Improving a minibinder against an acyltransferase, one swap at a time

Target, the L-amino acid N-acyltransferase YncA from Bacillaceae (possibly one domain of it): MYCRRAVKEDIEEIQDIAIQSWHDTYEGLIPRDVQDAFLNKAYSKERLEQRINKANMFVCEKAGHMIGFAGFFYETPTHAEVSAIYVLPGAQREGVGSALMRHLWAHMQNVENLYVDIESGNEKAENFYQSLGFKQEQEFEEVFEGFTLQTKRFRLQAK
Starting binder, an 88-residue minibinder: MRIAQRMIDYISEVVEEKASDPKTSPEDGEKLYRYAELLEENGEDDPENEELVDKIMEILKKKHPDDPVAQQFFEIFDDYRLFSEGIH

Structure prediction before any mutation:
Amino acid sequence: MYCRRAVKEDIEEIQDIAIQSWHDTYEGLIPRDVQDAFLNKAYSKERLEQRINKANMFVCEKAGHMIGFAGFFYETPTHAEVSAIYVLPGAQREGVGSALMRHLWAHMQNVENLYVDIESGNEKAENFYQSLGFKQEQEFEEVFEGFTLQTKRFRLQAK
Amino acid sequence: MRIAQRMIDYISEVVEEKASDPKTSPEDGEKLYRYAELLEENGEDDPENEELVDKIMEILKKKHPDDPVAQQFFEIFDDYRLFSEGIH
């Protein structure tokens, strides 16, 4: 298992992982048409090229196949947020999420607090981040592509 | 777009520093303070917030184009806008 920076040639595989992971994760939590609207917008070729150019996106490979990707962004000079950690459904529970998280940490600078927002009801993601030491800080409503959802905000304080 | 409270606080710190800078006219300083106050009053999930940040950035880009604090803010918010779409 090998994690590296994403490159433009990775875009189609990232799109495929995003689609599969979203459909698997959010079935029953977010309507399919809302999921697809987000995926078409946020994971378009143009948007992914911009994210890759910022060098904050990473992929994990196993046996020459991409099995997951992750990204982060800063909200202040000392606060960052995990924008995504998505792993193919068939590769989950193999330590891929942990490897991606360690890779994100290794590329963050001056981060005192790390955040992630998780849709209420996504128990696998919640358990994963709690196992890494994240603690729930907030719960709130937000409107997402015209759909109202409940979001839990988690925080990990750097030691 | 949701703008997290910690980013709103950061923007307020940038505004406080730059509104008192001698290169900032009294009129522009008042605008900067007003926009930052509205961000604080609106909270995280208000449709006006992105426009308010854009107005703050417009003044800072015009009056403080090469300032390191302002440049860091421009870079952070540009990344925020690019990466923070919807749920994560």

Enzymes of this kind transfer an acyl group from coenzyme A to an amino acid. The binder covers a mixed patch of the target. Strand residues Phe73, Tyr74, Glu75 and Thr76 run through its middle, with Pro77, His79, Tyr115 and Arg153 nearby. To one side lies a basic helical stretch with Arg47, Arg51 and Lys54. To the other is a greasy pocket lined by Trp22, Tyr26, Phe144 and Leu149, beside strand residues 83 to 86 and 115 to 119.

The starting binder meets this patch with three parts. Its first helix supplies Arg6, Met7 and Tyr10, which sit over Glu75, Thr76, Pro77, His79 and Tyr115. Its last helix supplies Ile76, Asp79, Tyr80, Leu82 and Phe83, which span the central strand and the basic helix. The tail after that helix puts Ile87 in the greasy pocket and His88 beside Ser83 and Asp117. Two loop residues, Arg2 and Glu44, reach toward Phe140, Glu142 and Arg153.

No binding was measured for anything described here; the structures and the effects of every swap are computed. Each step changes the parent sequence, meaning the best design up to that point, and is compared with it.

The first step was A4P, in the loop just before the first helix. The new sequence was a better predicted binder and became the parent. Neither alanine nor proline did more than graze the target's Glu75 and Arg153, and the neighbouring Arg6 lost its salt bridge with Glu81, so the contacts do not explain the gain. Proline does restrict the backbone, which may have helped hold the loop in place.

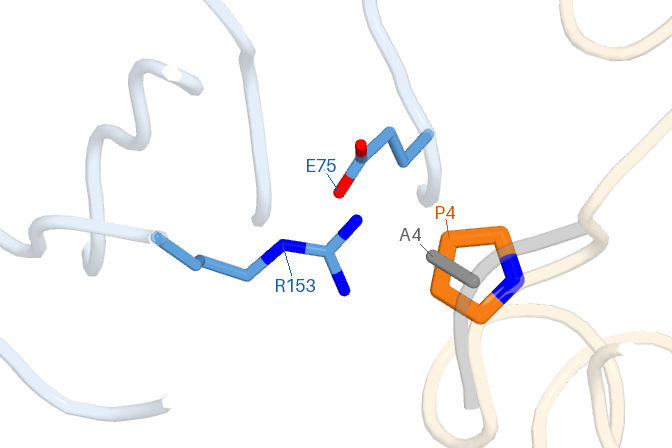
Close-up of A4P with the old side chain in gray, the new one in orange, and the target's Glu75 and Arg153 in blue. In every panel, a dashed line is a polar contact in that particular model; the discussion ignores those that don't recur across predictions.

Next came R6H, on the first helix. It scored far above the parent sequence in predicted binding and was carried forward. Arg6 had formed a salt bridge with Glu75 and lain against His79 and Tyr115, but it also sat close to Arg153, another positive charge. His6 kept a hydrogen bond to Glu75 and the contacts with His79 and Tyr115. Easing the repulsion from Arg153 probably contributed, since histidine is smaller and often uncharged. Elsewhere, the binder's Glu44 gained a hydrogen bond to Gln138, and Ile87 reached Phe38.

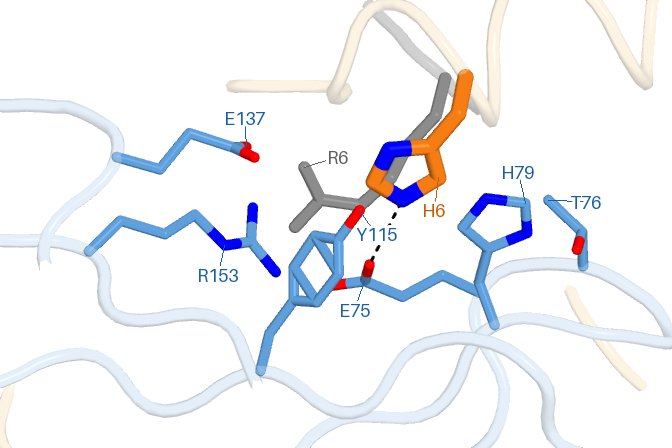
Close-up of R6H with the target's Glu75, Thr76, His79, Tyr115, Glu137 and Arg153.

The following step tested M7N, one position along the same helix. This swap is expected to reduce affinity by a large margin, so Met7 stayed. The methionine had rested against Glu75. Asn7 replaced that contact with a hydrogen bond from its side chain to the backbone of Glu75. The likely reason for the drop is that a short polar side chain covers the strand less well than a long greasy one.

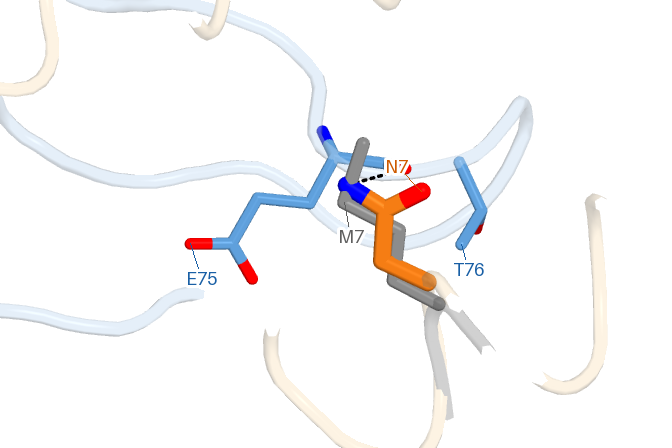
Close-up of M7N with the target's Glu75 and Thr76.

D78E, on the last helix, left predicted binding about level, and the parent sequence was kept. Neither the aspartate nor the glutamate made a lasting contact with the target, and both carry the same negative charge, so a flat result is unsurprising. The one recorded gain was at a neighbour, Phe83, which came to rest against the target's Arg47.

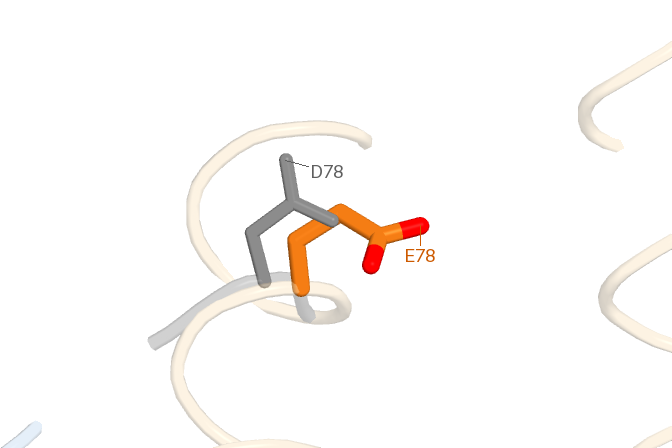
Close-up of D78E, where no target residue lies close enough to be drawn.

S84W followed, at the start of the tail. The modelled interaction was essentially unchanged in strength, and Ser84 was retained. Serine had touched Phe73; tryptophan held no lasting contact, and the binder shifted its position on the target. Ile87 lost Trp22 and Leu149, while Gly86 and His88 gained hydrogen bonds to Ala42 and Lys41. These losses and gains may have offset one another. A large aromatic ring brought no benefit here.

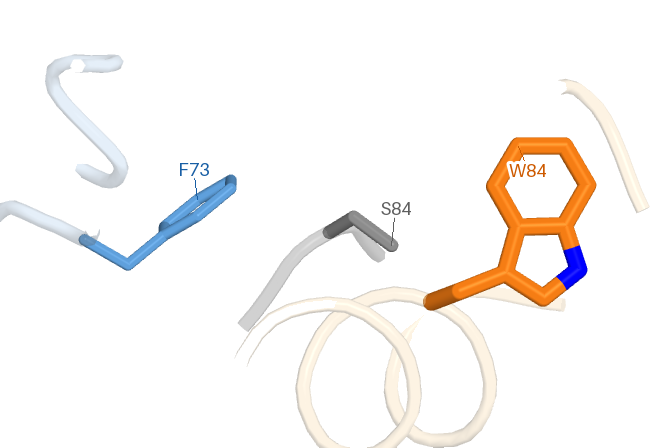
Close-up of S84W with the target's Phe73.

Three swaps were then made together, H6R + E37R + H88N, on the first helix, the second helix and the tail. The combination ranked far worse in predicted binding and was dropped. Arg6 regained its salt bridge with Glu75 but was again near Arg153. Position 37 touched nothing before or after. In the tail, His88 had hydrogen-bonded to Tyr26 and to the backbone of Ser83 and leaned on Asp117, whereas Asn88 only brushed Glu142. The renewed clash of charges and the weakened tail could both matter, but the step cannot divide the blame.

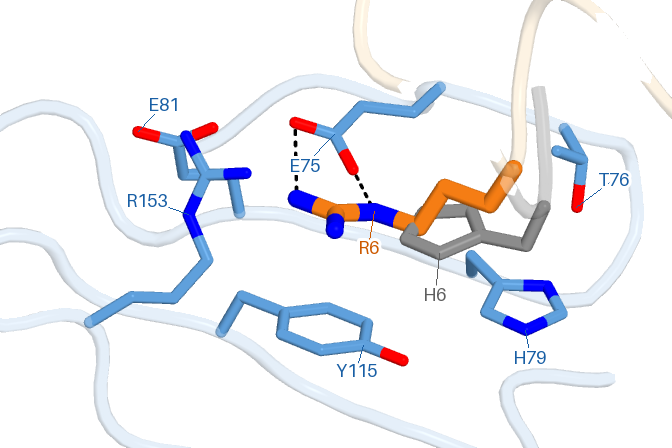
Close-up of H6R with the target's Glu75, Thr76, His79, Glu81, Tyr115 and Arg153.

M7H returned to position 7 with a ring in place of the flexible methionine. It was a poorer predicted binder, and Met7 stayed again. Both side chains lay against Glu75, so the contact list shows no difference. Histidine is more polar than methionine, which fits the idea that this spot favors a greasy side chain.

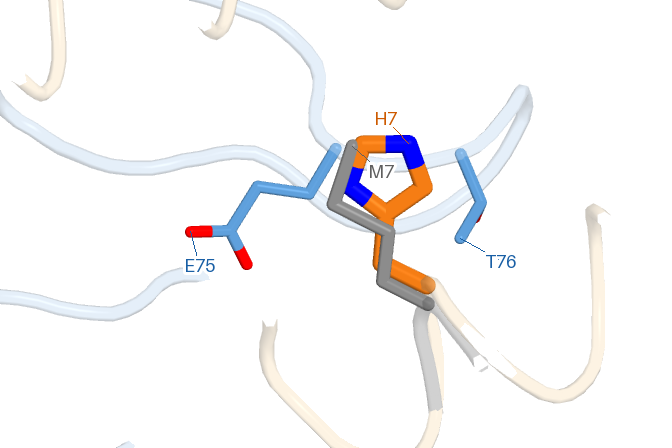
Close-up of M7H with the target's Glu75 and Thr76.

L82Q changed the last helix where it faces the target's basic stretch. Predicted affinity hardly moved, and the parent sequence kept its leucine. Leu82 had rested against Gln50 and Arg51. Gln82 kept to Gln50, adding a hydrogen bond there, and its backbone bonded to Arg47, but it lost Arg51. The new polar contacts perhaps made up for the lost greasy one, so this edge seems tolerant of either character.

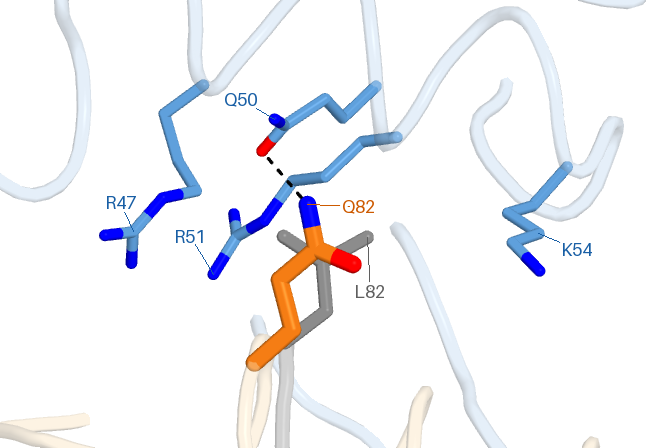
Close-up of L82Q with the target's Arg47, Gln50, Arg51 and Lys54.

The next step combined R2K + E44R + H88F, two loop swaps and one in the tail. Together they ranked worse for predicted binding and were not kept. Lys2 formed a salt bridge with Glu142 but gave up Phe140 and Gln138. Arg44 lost its own bond to Gln138 and came near Arg153, a like charge. Phe88 settled among Trp22, Phe38, Phe144 and Leu149, while Ile87 lost its contacts with Trp22, Phe38 and Leu149. One plausible reading is that the phenylalanine displaced the isoleucine, though no single swap can be held responsible.

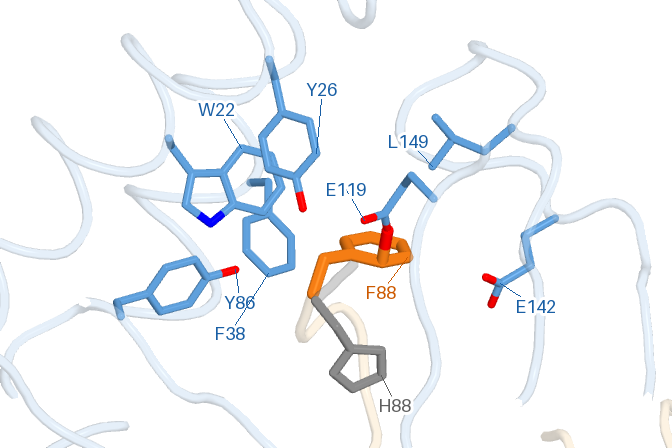
Close-up of H88F with the target's Trp22, Tyr26, Phe38, Tyr86, Glu119, Glu142 and Leu149.

D79L, on the last helix, is expected to reduce affinity strongly, and the aspartate remained. Asp79 had both touched Lys54 and formed a salt bridge with it. Leu79 still touched Lys54 but could not pair with its charge. Loss of that opposite-charge partnership is the simplest explanation.

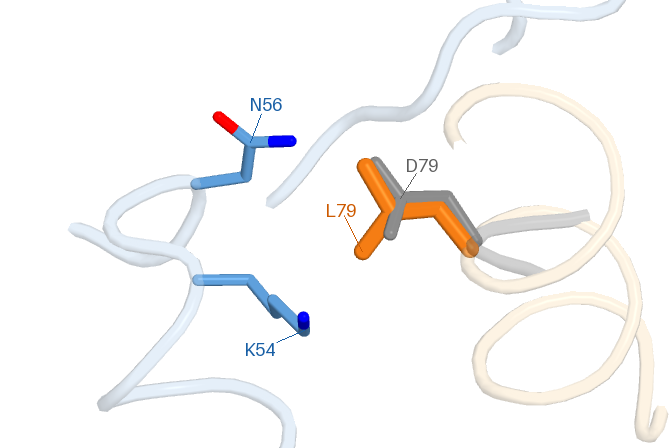
Close-up of D79L with the target's Lys54 and Asn56.

With E85M, in the tail, the modelled interaction came out at nearly the same strength, and the parent sequence stood. Glu85 had formed a salt bridge with Arg47. Met85 gave that up and lay against Phe38 and Lys41 instead. The new contacts may have balanced the lost one, which would make this salt bridge less critical than the one at position 79.

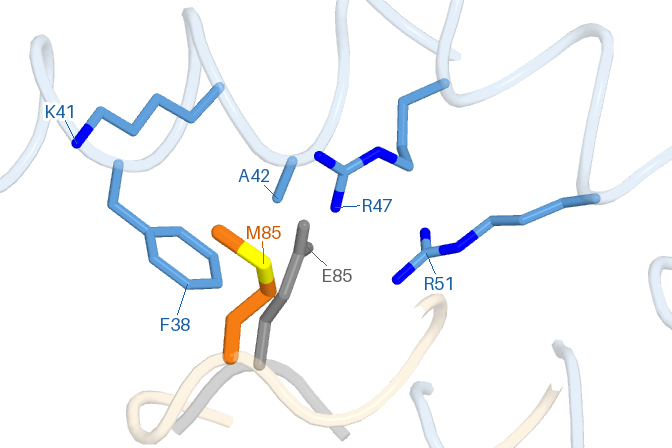
Close-up of E85M with the target's Phe38, Lys41, Ala42, Arg47 and Arg51.

Another triple followed, L38Q + S84G + H88Q, on the second helix and in the tail. It scored above the parent sequence in predicted binding, and all three swaps were carried forward. Position 38 made no lasting contact either way, and Gly84 only grazed Phe73. The visible change was at Gln88. Its side chain hydrogen-bonded to Tyr129 and to the backbone of Ile85, its backbone bonded to Tyr26, Asn122, Asp117 and Glu119, and it lay against Ala84, Val116 and Ile118. Glutamine's neutral, polar side chain suits such a setting, but the gain belongs to the set, because none of the three was tested alone.

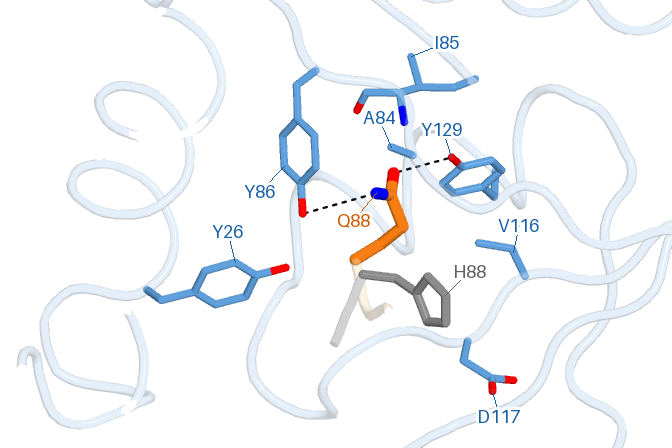
Close-up of H88Q with the target's Tyr26, Ala84, Ile85, Tyr86, Val116, Asp117 and Tyr129.

Y10N, on the first helix, ranked worse than the new parent sequence in predicted binding, and Tyr10 stayed. The tyrosine had covered both Thr76 and Pro77; the asparagine reached only Thr76. Losing a broad aromatic surface next to a proline probably accounts for the drop.

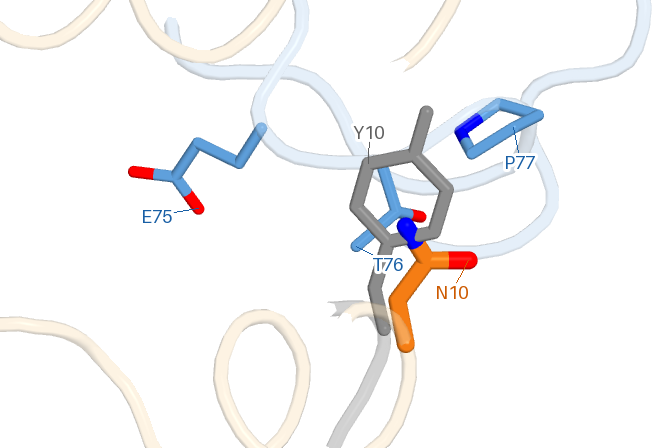
Close-up of Y10N with the target's Glu75, Thr76 and Pro77.

P4Q revisited the loop before the first helix. The modelled interaction grew weaker, and Pro4 was kept. Gln4 actually gained contacts, hydrogen-bonding to Glu75 and Arg153 where proline had merely grazed them. In exchange, His6 no longer lay against Glu75, Ile87 lost Glu119, and Arg2 moved close to Arg153. The added repulsion at Arg2 may be part of the cost.

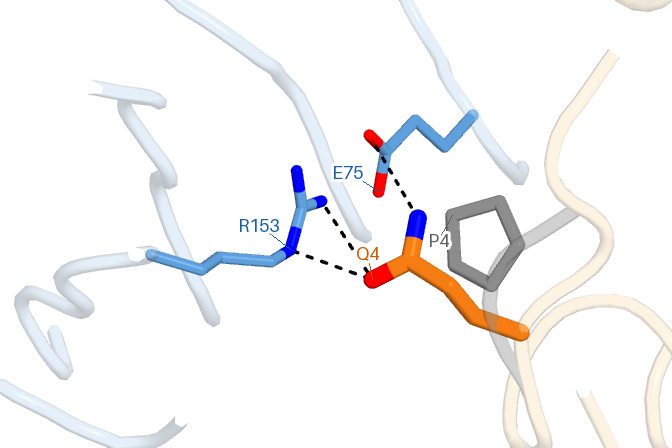
Close-up of P4Q with the target's Glu75 and Arg153.

Y80N, in the middle of the last helix, was a far poorer predicted binder, so the tyrosine remained. Tyr80 had spanned Phe73 and Glu75, while Asn80 touched only Phe73. Neighbours shifted too: Asp79 no longer lay against Lys54, and Leu82 let go of Arg47 and turned toward Arg51 and Lys54. The loss of a large aromatic side chain at the centre of the interface is the likeliest cause.

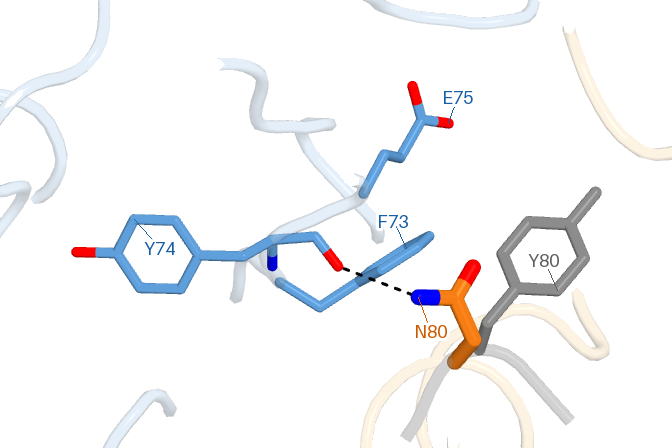
Close-up of Y80N with the target's Phe73, Tyr74 and Glu75.

R2Y, near the start of the chain, scored below the parent sequence in predicted binding and was set aside. Arg2 had rested against Phe140. Tyr2 lost that contact and only skimmed Gln138 and Arg153, and Glu44 lost its hydrogen bond to Gln138. An aromatic ring might have been expected to suit Phe140, yet in the model it did not settle there, which probably explains the result.

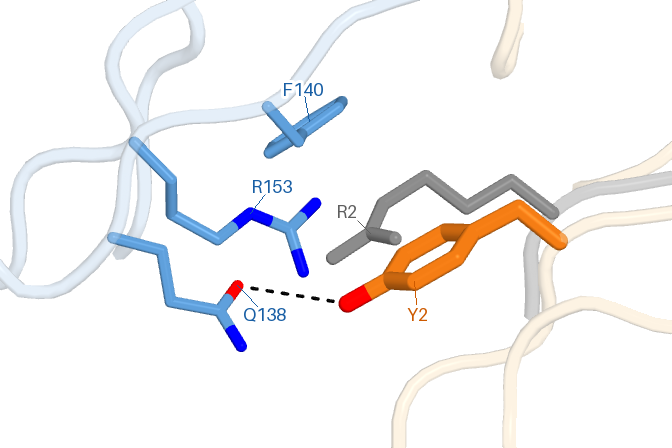
Close-up of R2Y with the target's Gln138, Phe140 and Arg153.

The last step joined D79N + I87Y + Q88E, one swap on the last helix and two in the tail. The trio is expected to reduce affinity, and the parent sequence stood. Asn79 still touched Lys54 but lost the salt bridge. Tyr87 left Trp22, Ile118, Phe144 and Thr151 for Phe38, Glu142 and Leu149. Glu88 lost every lasting contact that Gln88 had made. Removing the charge pair and loosening the tail would both be expected to hurt, but their shares cannot be separated.

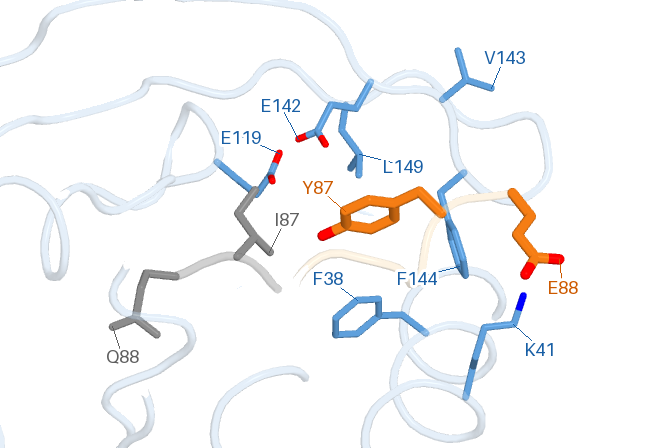
Close-up of Q88E and I87Y, the old binder laid onto the new pose, with the target's Phe38, Lys41, Glu119, Glu142, Val143, Phe144 and Leu149.

The best design is therefore the starting sequence with A4P, R6H, L38Q, S84G and H88Q, and it ranked far better than the start in predicted binding.

Final binder: MRIPQHMIDYISEVVEEKASDPKTSPEDGEKLYRYAEQLEENGEDDPENEELVDKIMEILKKKHPDDPVAQQFFEIFDDYRLFGEGIQ

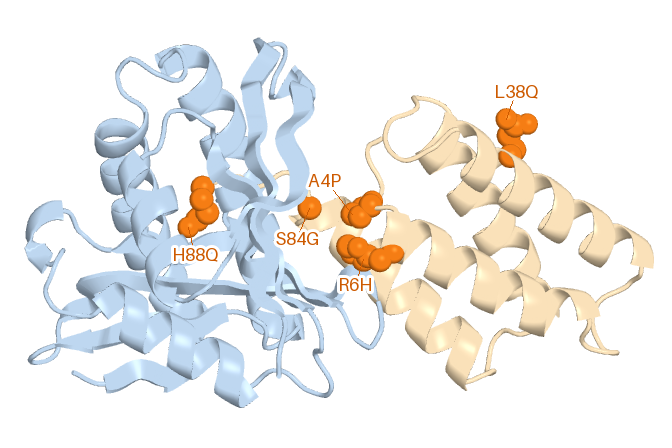
The whole final complex, with the target in pale blue, the binder in pale orange, and the side chains that differ from the start as orange spheres.

What does this target want from a binder? Over the central strand, the predictions favor large side chains: tyrosine at 80 against Phe73 and Glu75, tyrosine at 10 against Thr76 and Pro77, and a greasy methionine at 7. Asparagine was poorer at all three, and histidine was poorer at 7. Position 6 favors histidine, which can bond to Glu75 without bringing a full positive charge up to Arg153.

Against the basic helix, a negative charge at 79 appears valuable for pairing with Lys54. Positions 82 and 85 are more forgiving, since a swap at each left the prediction level. Arginine at 2 is favored for its contact with Phe140; tyrosine was poorer there, and lysine was poorer in company with other swaps. Proline at 4 came out ahead of both alanine and glutamine, for reasons the contacts do not settle.

In the tail, the best design pairs isoleucine at 87, in the greasy pocket, with glutamine at 88, bonded along the neighbouring strands. Other choices at these two positions fared worse, but always alongside other swaps, so that lesson is tentative. The predictions advise against adding positive charge near Arg153, shrinking the aromatic residues over the central strand, and giving up the charge pair with Lys54. They also show that a new hydrogen bond does not guarantee a gain: M7N and P4Q each added at least one and still ranked worse.